Antibody Fv design against the KOW domain-containing protein from Tumebacillus

The target is a KOW domain-containing protein from Tumebacillus; the sequence used here may be one domain of it. The KOW motif is best known from ribosomal proteins and the transcription factor NusG. The binder is an antibody Fv, a VH paired with a VL. Residues are numbered sequentially along each chain, not by an antibody numbering scheme. All structures and binding effects on this page were computed; none was measured.

Target: MRPHLGQIVLVTQGKETGNYAVIVGIPGPKTVLLADGAKRKSDAPKRKNLAHIQLLPHRDEVLTAELEQKGQVQNALLRGCLNRFKRSFVQSNDEAKRGSDLSGER

Starting VH and VL: VH: EVQLQESGPSLVKPSQTLSLTCSVTGDSSSIGVVSWIRKFPGNKLEYMGYIYIGGFEYYHPSLKSRISITRDTSKNQHYLQLSSVTTEDTATYYCANYSISYWGEGTLVTVSA VL: DIVLTQSPATLSVTPGDSVSLSCRASQSVEDDLHWYQQKSHESPRLLIKYASTLVSGIPSRFSGSGSGTDFTLSINSVETEDFGMYFCQQTYMGQITFGGGTKLEIK

Predicted starting complex, target first:
Amino acid sequence: MRPHLGQIVLVTQGKETGNYAVIVGIPGPKTVLLADGAKRKSDAPKRKNLAHIQLLPHRDEVLTAELEQKGQVQNALLRGCLNRFKRSFVQSNDEAKRGSDLSGER
Amino acid sequence: EVQLQESGPSLVKPSQTLSLTCSVTGDSSSIGVVSWIRKFPGNKLEYMGYIYIGGFEYYHPSLKSRISITRDTSKNQHYLQLSSVTTEDTATYYCANYSISYWGEGTLVTVSA
Amino acid sequence: DIVLTQSPATLSVTPGDSVSLSCRASQSVEDDLHWYQQKSHESPRLLIKYASTLVSGIPSRFSGSGSGTDFTLSINSVETEDFGMYFCQQTYMGQITFGGGTKLEIK
Repeated sequence: MRPHLGQIVLVTQGKETGNYAVIVGIPGPKTVLLADGAKRKSDAPKRKNLAHIQLLPHRDEVLTAELEQKGQVQNALLRGCLNRFKRSFVQSNDEAKRGSDLSGER
Repeated sequence: EVQLQESGPSLVKPSQTLSLTCSVTGDSSSIGVVSWIRKFPGNKLEYMGYIYIGGFEYYHPSLKSRISITRDTSKNQHYLQLSSVTTEDTATYYCANYSISYWGEGTLVTVSA
Repeated sequence: DIVLTQSPATLSVTPGDSVSLSCRASQSVEDDLHWYQQKSHESPRLLIKYASTLVSGIPSRFSGSGSGTDFTLSINSVETEDFGMYFCQQTYMGQITFGGGTKLEIK
């Protein structure tokens, strides 16, 4: 599928494998620019091939509007966006898994 | 509101370098990326390019050897240089924000001996 | 390069008429197509983004439709302030091109 500005991705190859990041730029048809507002700050985004990421169906509207308007975004907004995503989707899976384990007790 | 204003010479001689400045003001004074577009006589628009945060750049293929886009974020200014101009570079030059939703007023540059 | 072909080149109408302006892409741009208006002695103004999303502050008589290669800008009941040039633009996969424009003029 096609990448979009503000879209959350999972990095699937390289040193940052397993990290979530945000698409902050699309410089060409096969590449994106990624940042997370922490290790990969917005003023030094990382170029990644589309084959090295998994596109996720999550896109923050406020962050996307900032990117479209200014071509840059504050690190705090990147971190906030990713933290809300992880809390909603990663942590929920962990809670459901823990609840299933608890129900297995005799 | 974002405001964009182009400035530079209105007349440039063939073979010289065209240099323009885009000044960004308003509540979005720290815009990191501007787009450059020009409009030729006859109402044809050409997207020229941008430079992205971290130094990644896009230039129209026909301009790639002659164009340079730079910025000074401390002054909220962005710069366009187009080298080796000919009369075919006569156009109104615009800067716009990254999504090209806000445009400057434009500045006419005539290339003439 | 993705080429955008706009038709007609000129459209002459009377205020109150409803009109449609066409933009065709040489390959699919999905919904990455946008419409601009430029009146005489003014800078272009964004009307429609992503084929069909009306930009805030643009009158509801403007609408956009289409996807892939075939797109339409519609003006329901043209007003005198609507005369000018209309351009489509695509931004598919980080590439940016403009159409040749349609001039909307008073009959």

The starting design sat mostly on its heavy chain. In CDR-H1, the backbones of VH Gly32 and VH Val33 hydrogen-bonded to the backbone of target Lys70, the backbone of VH Ser30 bonded to target Gln72, and VH Ile31 lay against target Lys70. In CDR-H2, VH Tyr52 covered target Val24, Gly25 and Leu33, while VH Phe56 covered target Leu33, Pro45 and Arg47. In CDR-H3, VH Asn97 and VH Ser99 bonded to the target backbone at Gln69 and Glu68, and VH Tyr98 rested on target Leu5 and Gly71. The light chain put three acids, VL Glu30, Asp31 and Asp32, around target Arg2, with VL Tyr92 and VL Met93 alongside. VL Tyr50 hydrogen-bonded to target Glu68.

Each mutant below was built on the best design so far and compared with it.

1. The mutant with glycine in place of VH Ser30 and threonine in place of VH Gly32 was predicted to bind the target better, and both swaps were carried forward. The two positions flank VH Ile31 in CDR-H1. Ser30 had given a backbone hydrogen bond to target Gln72, and Gly32 one to the backbone of target Lys70. Neither bond appeared in the new model, where Gly30 had no steady partner and Thr32 only came near Lys70. In their place, VH Asp27 formed a salt bridge with target Lys70, and VH Ile31 reached target Gln72. The new charge pairing may have helped, but the swaps came together and the credit cannot be divided between them.

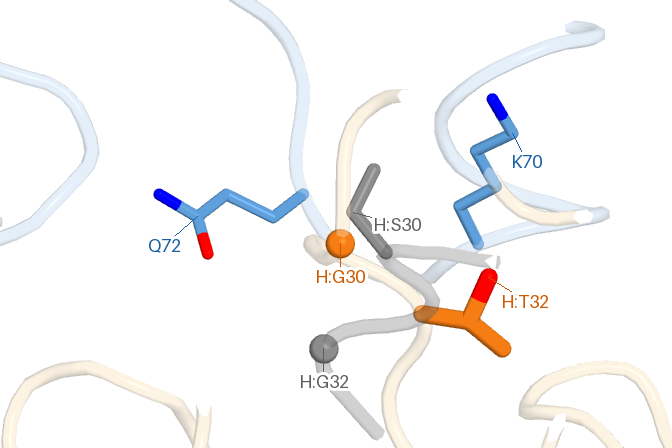
Close-up of glycine in place of VH Ser30 and threonine in place of VH Gly32, with target Lys70 and Gln72; the old side chains are gray, the new ones orange and the target blue. These views use one predicted model apiece and draw its polar contacts as dashes; only those that persist from model to model count as bonds in the text.

2. The predicted effect on binding of arginine in place of VH Tyr50 was strongly favorable, and the swap was kept. Residue 50 opens CDR-H2. Tyr50 had made only marginal contact with target Pro27, and Arg50 had no steady contact of its own in this model. The visible gains were in CDR-H1: VH Thr32 now paired backbone to backbone with target Lys70, and also hydrogen-bonded to target Gln72 and lay against it. Against that, the VH Asp27 salt bridge, the reach of VH Ile31 to Gln72 and the contact of VH Tyr52 with target Pro45 all disappeared. The better-placed Thr32 may be part of the answer, but the contacts do not fully explain so large a gain.

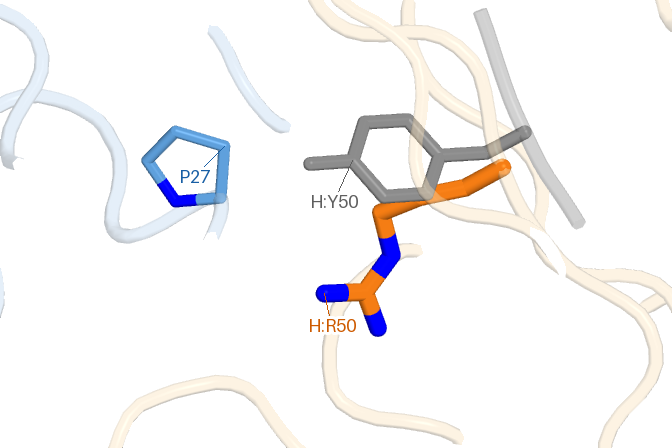
Close-up of arginine in place of VH Tyr50, with target Pro27.

3. Predicted binding improved with proline in place of VH Ile53, and this swap too was carried forward. Residue 53 lies in CDR-H2, facing a polar patch of the target. Ile53 had touched target Asp43, Pro45 and Gln72; Pro53 kept Asp43 and Gln72 but gave up Pro45. The gains came from its neighbors. VH Ser29 hydrogen-bonded to target Lys70, the side chain of VH Arg50 bonded to the backbone of target Ile26, and VH Tyr52 spread onto Ile26. Since proline itself touched less of the target than isoleucine had, the benefit was probably indirect, through these neighboring contacts.

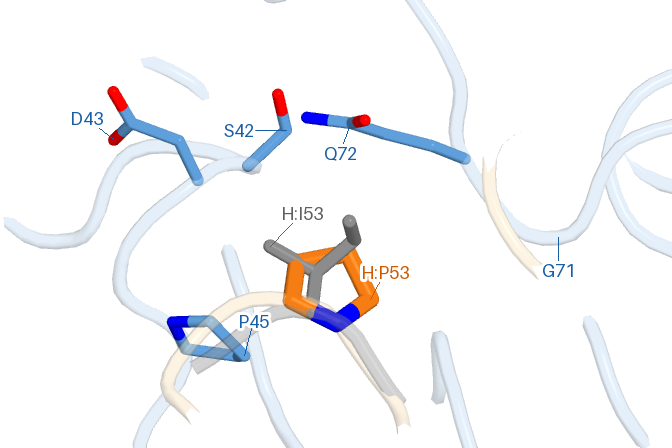
Close-up of proline in place of VH Ile53, with target Ser42, Asp43, Pro45, Gly71 and Gln72.

4. The binder bearing serine in place of VH Gly30 was predicted to stick to the target about as well as the best design so far, which stayed as it was. This was a return to the starting residue, now in a changed setting. Both glycine and serine sat at the fringe of target Lys70 without a firm contact. The hydrogen bond from VH Ser29 to Lys70 was lost, as was the packing of VL Asp32 on target Arg2. Since predicted binding held, neither of those contacts seems to have been decisive on its own.

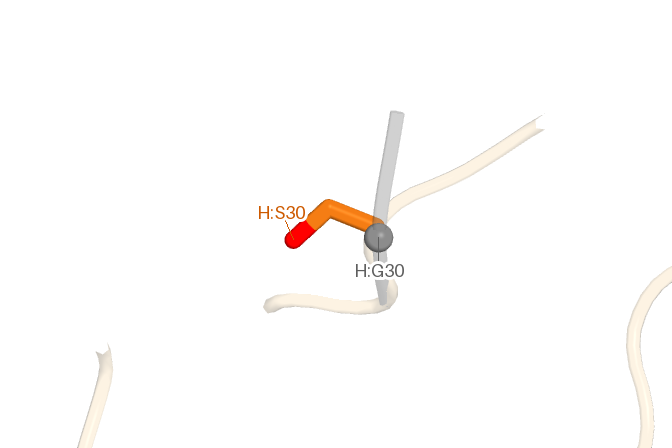
Close-up of serine in place of VH Gly30, with no target residue close enough to be drawn.

5. Now, when it came to glutamine in place of VH Gly30, predicted binding stayed about where it was, and the swap was not adopted. Glutamine is much longer than glycine and can hydrogen-bond, yet in the model it still made only a glancing approach to target Lys70. The one other change was that VL Asp32 no longer packed on target Arg2. A side chain that finds no firm partner would be expected to change little.

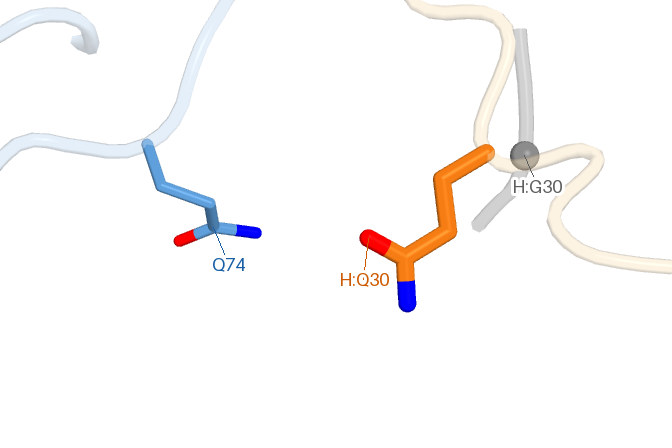
Close-up of glutamine in place of VH Gly30, with target Gln74.

6. Leucine in place of VH Arg50 was flagged as probably looser than the best design so far, so arginine stayed. The side chain of Arg50 had been hydrogen-bonded to the backbone of target Ile26, and Leu50 made no steady contact at all. Leucine has no polar group to offer that backbone, which may account for some of the loss. Other contacts faded as well: VH Ser29 let go of target Lys70, and VL Asp32 and VL Met93 no longer packed on target Arg2.

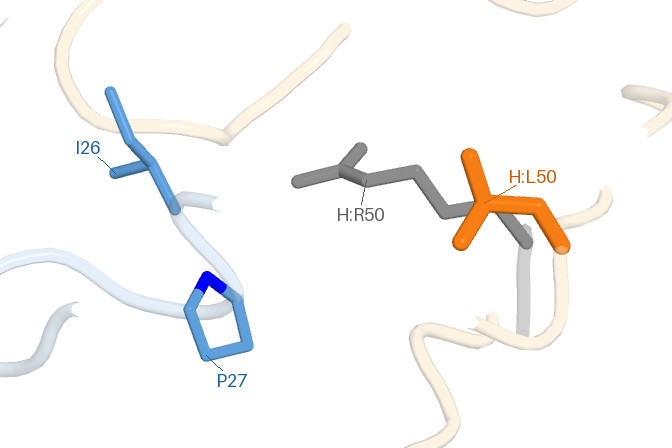
Close-up of leucine in place of VH Arg50, with target Ile26 and Pro27.

7. The mutant with aspartate in place of VL Glu30 was predicted to bind about as well as the best design so far, with no gain and no loss, and glutamate was retained. This CDR-L1 residue is one of the three acids around target Arg2. The shorter aspartate still packed on Arg2 and still formed the salt bridge, although VL Asp32 lost its packing there. The negative charge probably matters more here than the length of the side chain carrying it.

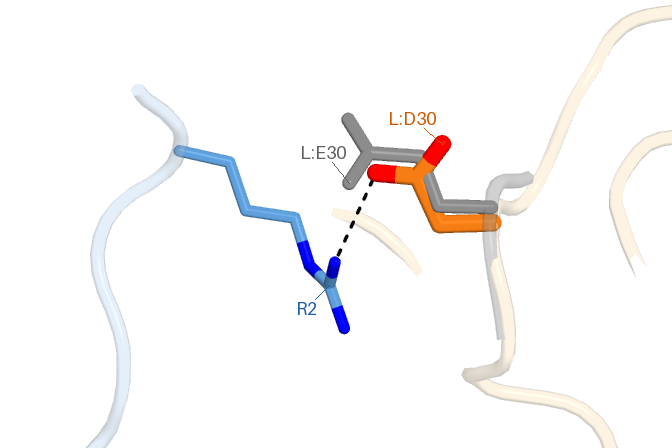
Close-up of aspartate in place of VL Glu30, with target Arg2.

8. The predicted effect of asparagine in place of VH Gly30 was neutral, and glycine stayed. Like serine and glutamine at this position, asparagine only skirted target Lys70. VL Asp32 again stopped packing on target Arg2, without a visible cost. This end of CDR-H1 seems to lie too far out for a small or medium polar side chain to find a firm partner.

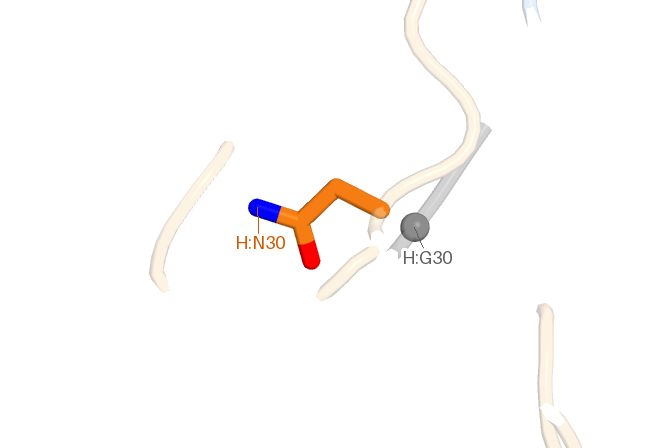
Close-up of asparagine in place of VH Gly30, with no target residue close enough to be drawn.

9. Predicted binding worsened greatly with lysine in place of VH Tyr52, and tyrosine was kept. Tyr52 sits in the middle of CDR-H2, where it covered target Gly25, Ile26, Pro27 and Leu33 and hydrogen-bonded to the backbone of Ile26. Lys52 found hydrogen bonds to the backbone of target Val24 and Gly71, but of that surface it covered only Leu33. VH Arg50 also lost its bond to Ile26, and VH Phe56 its contact with Leu33. A charged, flexible chain is probably a poor substitute for an aromatic ring on a largely nonpolar patch, even with new hydrogen bonds.

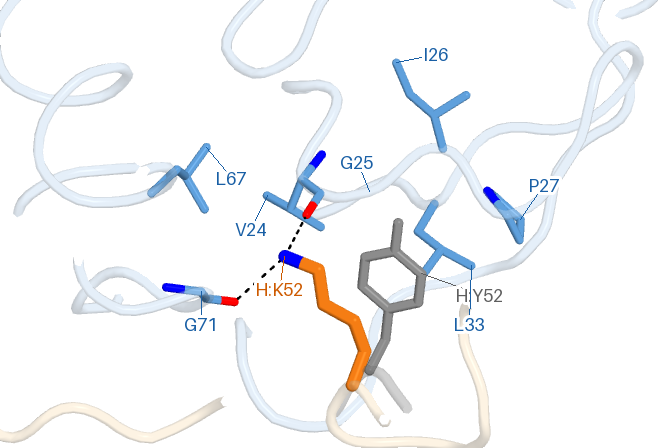
Close-up of lysine in place of VH Tyr52, with target Val24, Gly25, Ile26, Pro27, Leu33, Leu67 and Gly71.

10. The binder bearing isoleucine in place of VH Pro53 and tyrosine in place of VL Gln95 was predicted to stick to the target far worse than the best design so far, and neither swap was taken up. Ile53 regained target Pro45 while keeping Asp43 and Gln72. In CDR-L3, Tyr95 rested on target Pro29 just as Gln95 had. Elsewhere, VH Arg50 lost its bond to target Ile26, VH Tyr52 moved off Ile26, and VL Asp32 stopped packing on Arg2. The earlier exchange at position 53 had already favored proline, so isoleucine probably contributed to the loss, but the share due to Tyr95 is unknown.

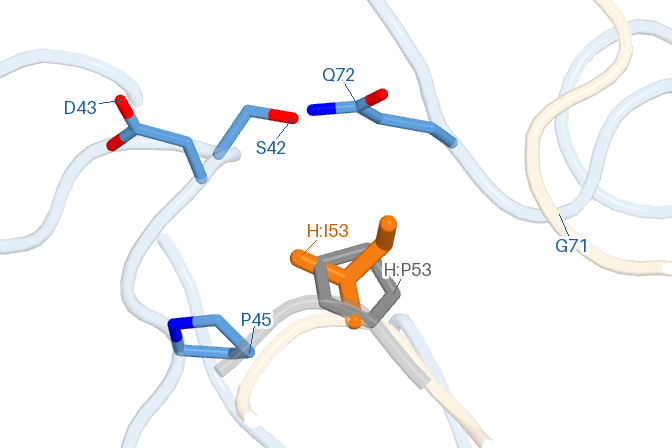
Close-up of isoleucine in place of VH Pro53, with target Ser42, Asp43, Pro45, Gly71 and Gln72.

11. Now, when it came to glycine in place of VH Thr32 together with alanine in place of VH Tyr98, predicted binding stayed about where it was, and neither was adopted. Gly32 kept the backbone pairing with target Lys70 but lost both side-chain contacts with Gln72. Tyr98, in CDR-H3, had covered target Leu5, Glu68 and Gly71. Ala98 gave those up, but paired backbone to backbone with target Gln69 and touched Lys70. The new backbone bond may have offset some of the lost surface, though a joint result cannot show what each swap did.

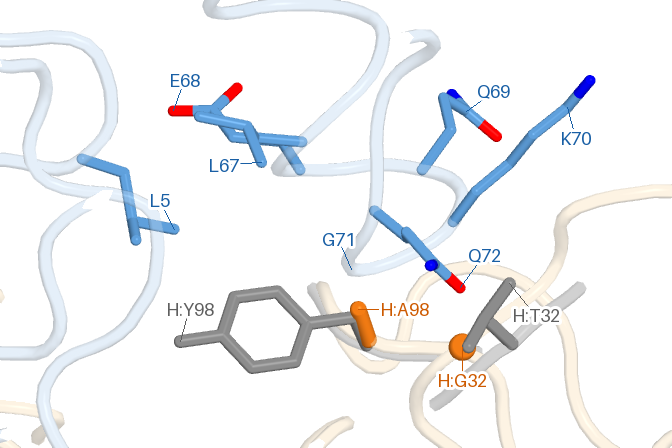
Close-up of glycine in place of VH Thr32 and alanine in place of VH Tyr98, with target Leu5, Leu67, Glu68, Gln69, Lys70, Gly71 and Gln72.

12. Valine in place of VH Thr32 was flagged as probably indistinguishable from the best design so far, and threonine stayed. Valine is close to threonine in size but has no hydroxyl group. It kept the backbone pairing with target Lys70 and the packing on Gln72, and lost only the side-chain hydrogen bond to Gln72. That bond therefore seems to add little to predicted binding.

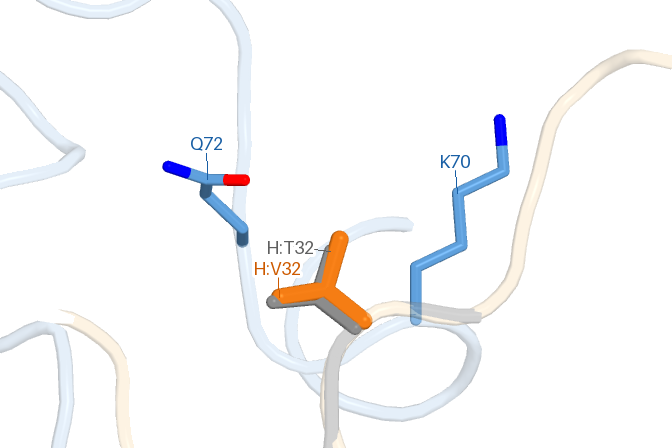
Close-up of valine in place of VH Thr32, with target Lys70 and Gln72.

13. The mutant with glutamate in place of VL Asp32 was predicted to bind about as well as the best design so far, which was left unchanged. Glutamate is one carbon longer than aspartate and carries the same charge. It kept both the salt bridge and the packing on target Arg2. As at VL position 30, either acid seems to serve.

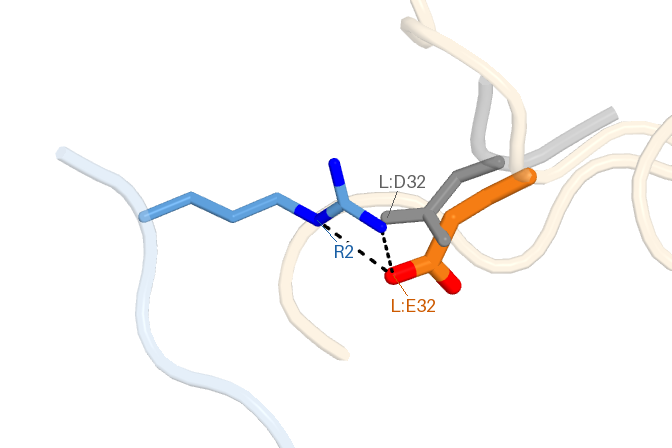
Close-up of glutamate in place of VL Asp32, with target Arg2.

14. The predicted effect of aspartate in place of VH Thr32 together with aspartate in place of VL Glu30 was detrimental, and both were dropped. VL Asp30 kept its salt bridge and packing on target Arg2, and the same swap alone had been neutral. Suspicion therefore falls on VH Asp32, though the pair was only tested together. Asp32 kept the backbone pairing with target Lys70 and the packing on Gln72, but not the hydrogen bond to Gln72. Valine had lost that bond without harm, so the contacts alone do not explain the drop.

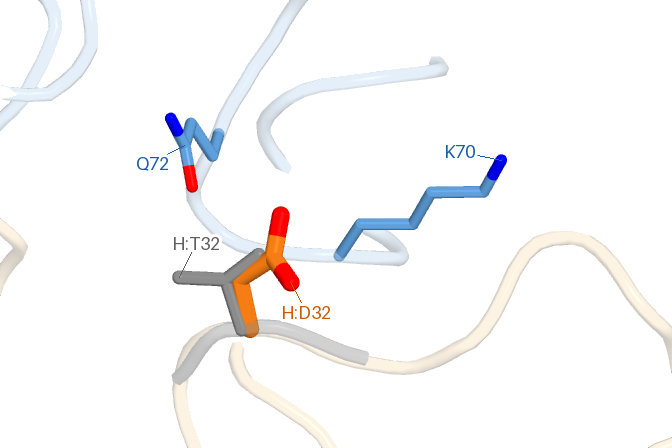
Close-up of aspartate in place of VH Thr32, with target Lys70 and Gln72.

15. Predicted binding worsened greatly with tyrosine in place of VH Asn97, and asparagine stayed. Asn97 lies in CDR-H3, where its side chain had hydrogen-bonded to the backbone of target Gln69. Tyr97 packed on Gln69 instead, without that bond. In CDR-H1, VH Thr32 lost its hydrogen bonds to target Lys70 and Gln72, and VH Ser29 lost its bond to Lys70, while VH Ile31 gained Gln72. The much larger side chain may have been hard to fit here without disturbing neighboring contacts.

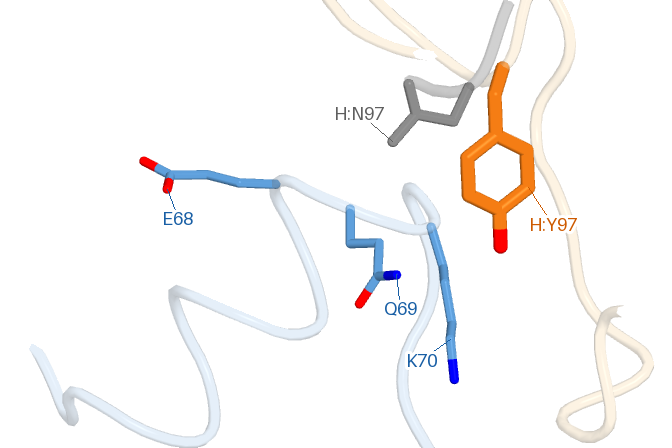
Close-up of tyrosine in place of VH Asn97, with target Glu68, Gln69 and Lys70.

16. The binder bearing valine in place of VH Tyr98 was predicted to stick to the target about as well as the best design so far, and tyrosine stayed. Val98 touched only target Glu68, giving up Leu5 and Gly71. The aromatic ring therefore appears to cover more surface than predicted binding actually depends on.

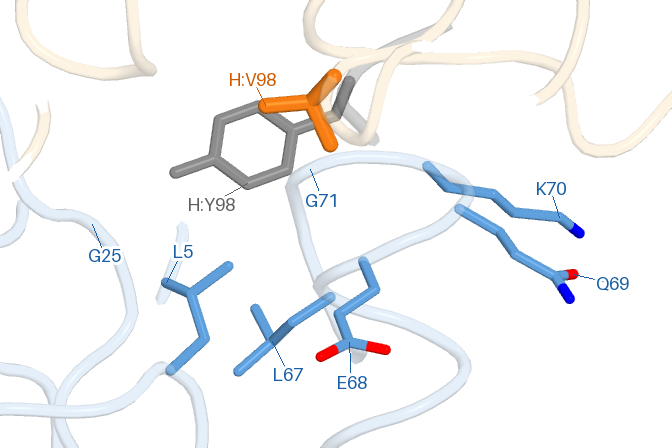
Close-up of valine in place of VH Tyr98, with target Leu5, Gly25, Leu67, Glu68, Gln69, Lys70 and Gly71.

The best design overall was the one reached with proline at VH position 53. It carried four swaps from the start, all in VH: Gly30, Thr32, Arg50 and Pro53. The light chain was unchanged. It was predicted to bind far better than the starting design, with a confidently modelled interface.

Final VH and VL: VH: EVQLQESGPSLVKPSQTLSLTCSVTGDSSGITVVSWIRKFPGNKLEYMGRIYPGGFEYYHPSLKSRISITRDTSKNQHYLQLSSVTTEDTATYYCANYSISYWGEGTLVTVSA VL: DIVLTQSPATLSVTPGDSVSLSCRASQSVEDDLHWYQQKSHESPRLLIKYASTLVSGIPSRFSGSGSGTDFTLSINSVETEDFGMYFCQQTYMGQITFGGGTKLEIK

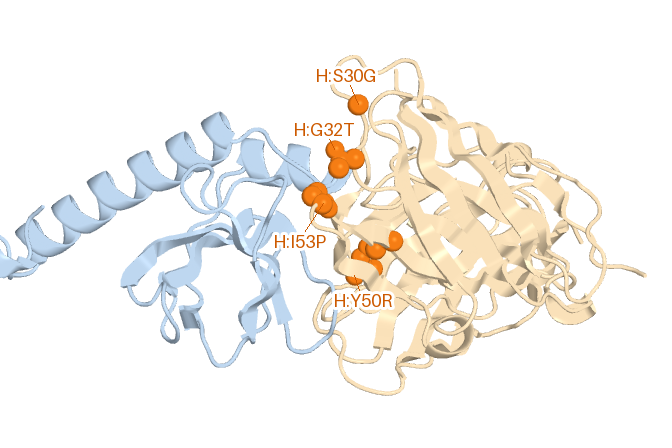
The whole final complex, with the target in pale blue, the binder in pale orange and the side chains that differ from the start shown as orange spheres.

What this target wants from a binder

The predictions favored a heavy chain that fills the nonpolar patch around target Gly25, Ile26, Pro27 and Leu33 and also bonds to exposed target backbone. VH position 52 needs an aromatic side chain such as tyrosine; lysine was heavily penalized there. VH position 50 favored arginine over both tyrosine and leucine. VH position 53 favored proline over isoleucine, although proline made fewer direct contacts. VH position 97 calls for a compact polar side chain like asparagine, which can bond to the backbone of target Gln69, and bulky tyrosine is best avoided.

Other positions were more forgiving. At VH position 30, glycine, serine, glutamine and asparagine were predicted to perform about equally in the improved design. At VH position 32, threonine and valine were equivalent, and glycine was tolerated alongside alanine at 98; aspartate is best avoided, with the caution that it was tested only in a pair. VH position 98 accepted valine in place of tyrosine. On the light chain, the predictions favored keeping acids around target Arg2, with aspartate and glutamate interchangeable in the single swaps at positions 30 and 32. Tyrosine at VL position 95 remains unresolved, because it was tried only alongside an unfavorable change at VH position 53.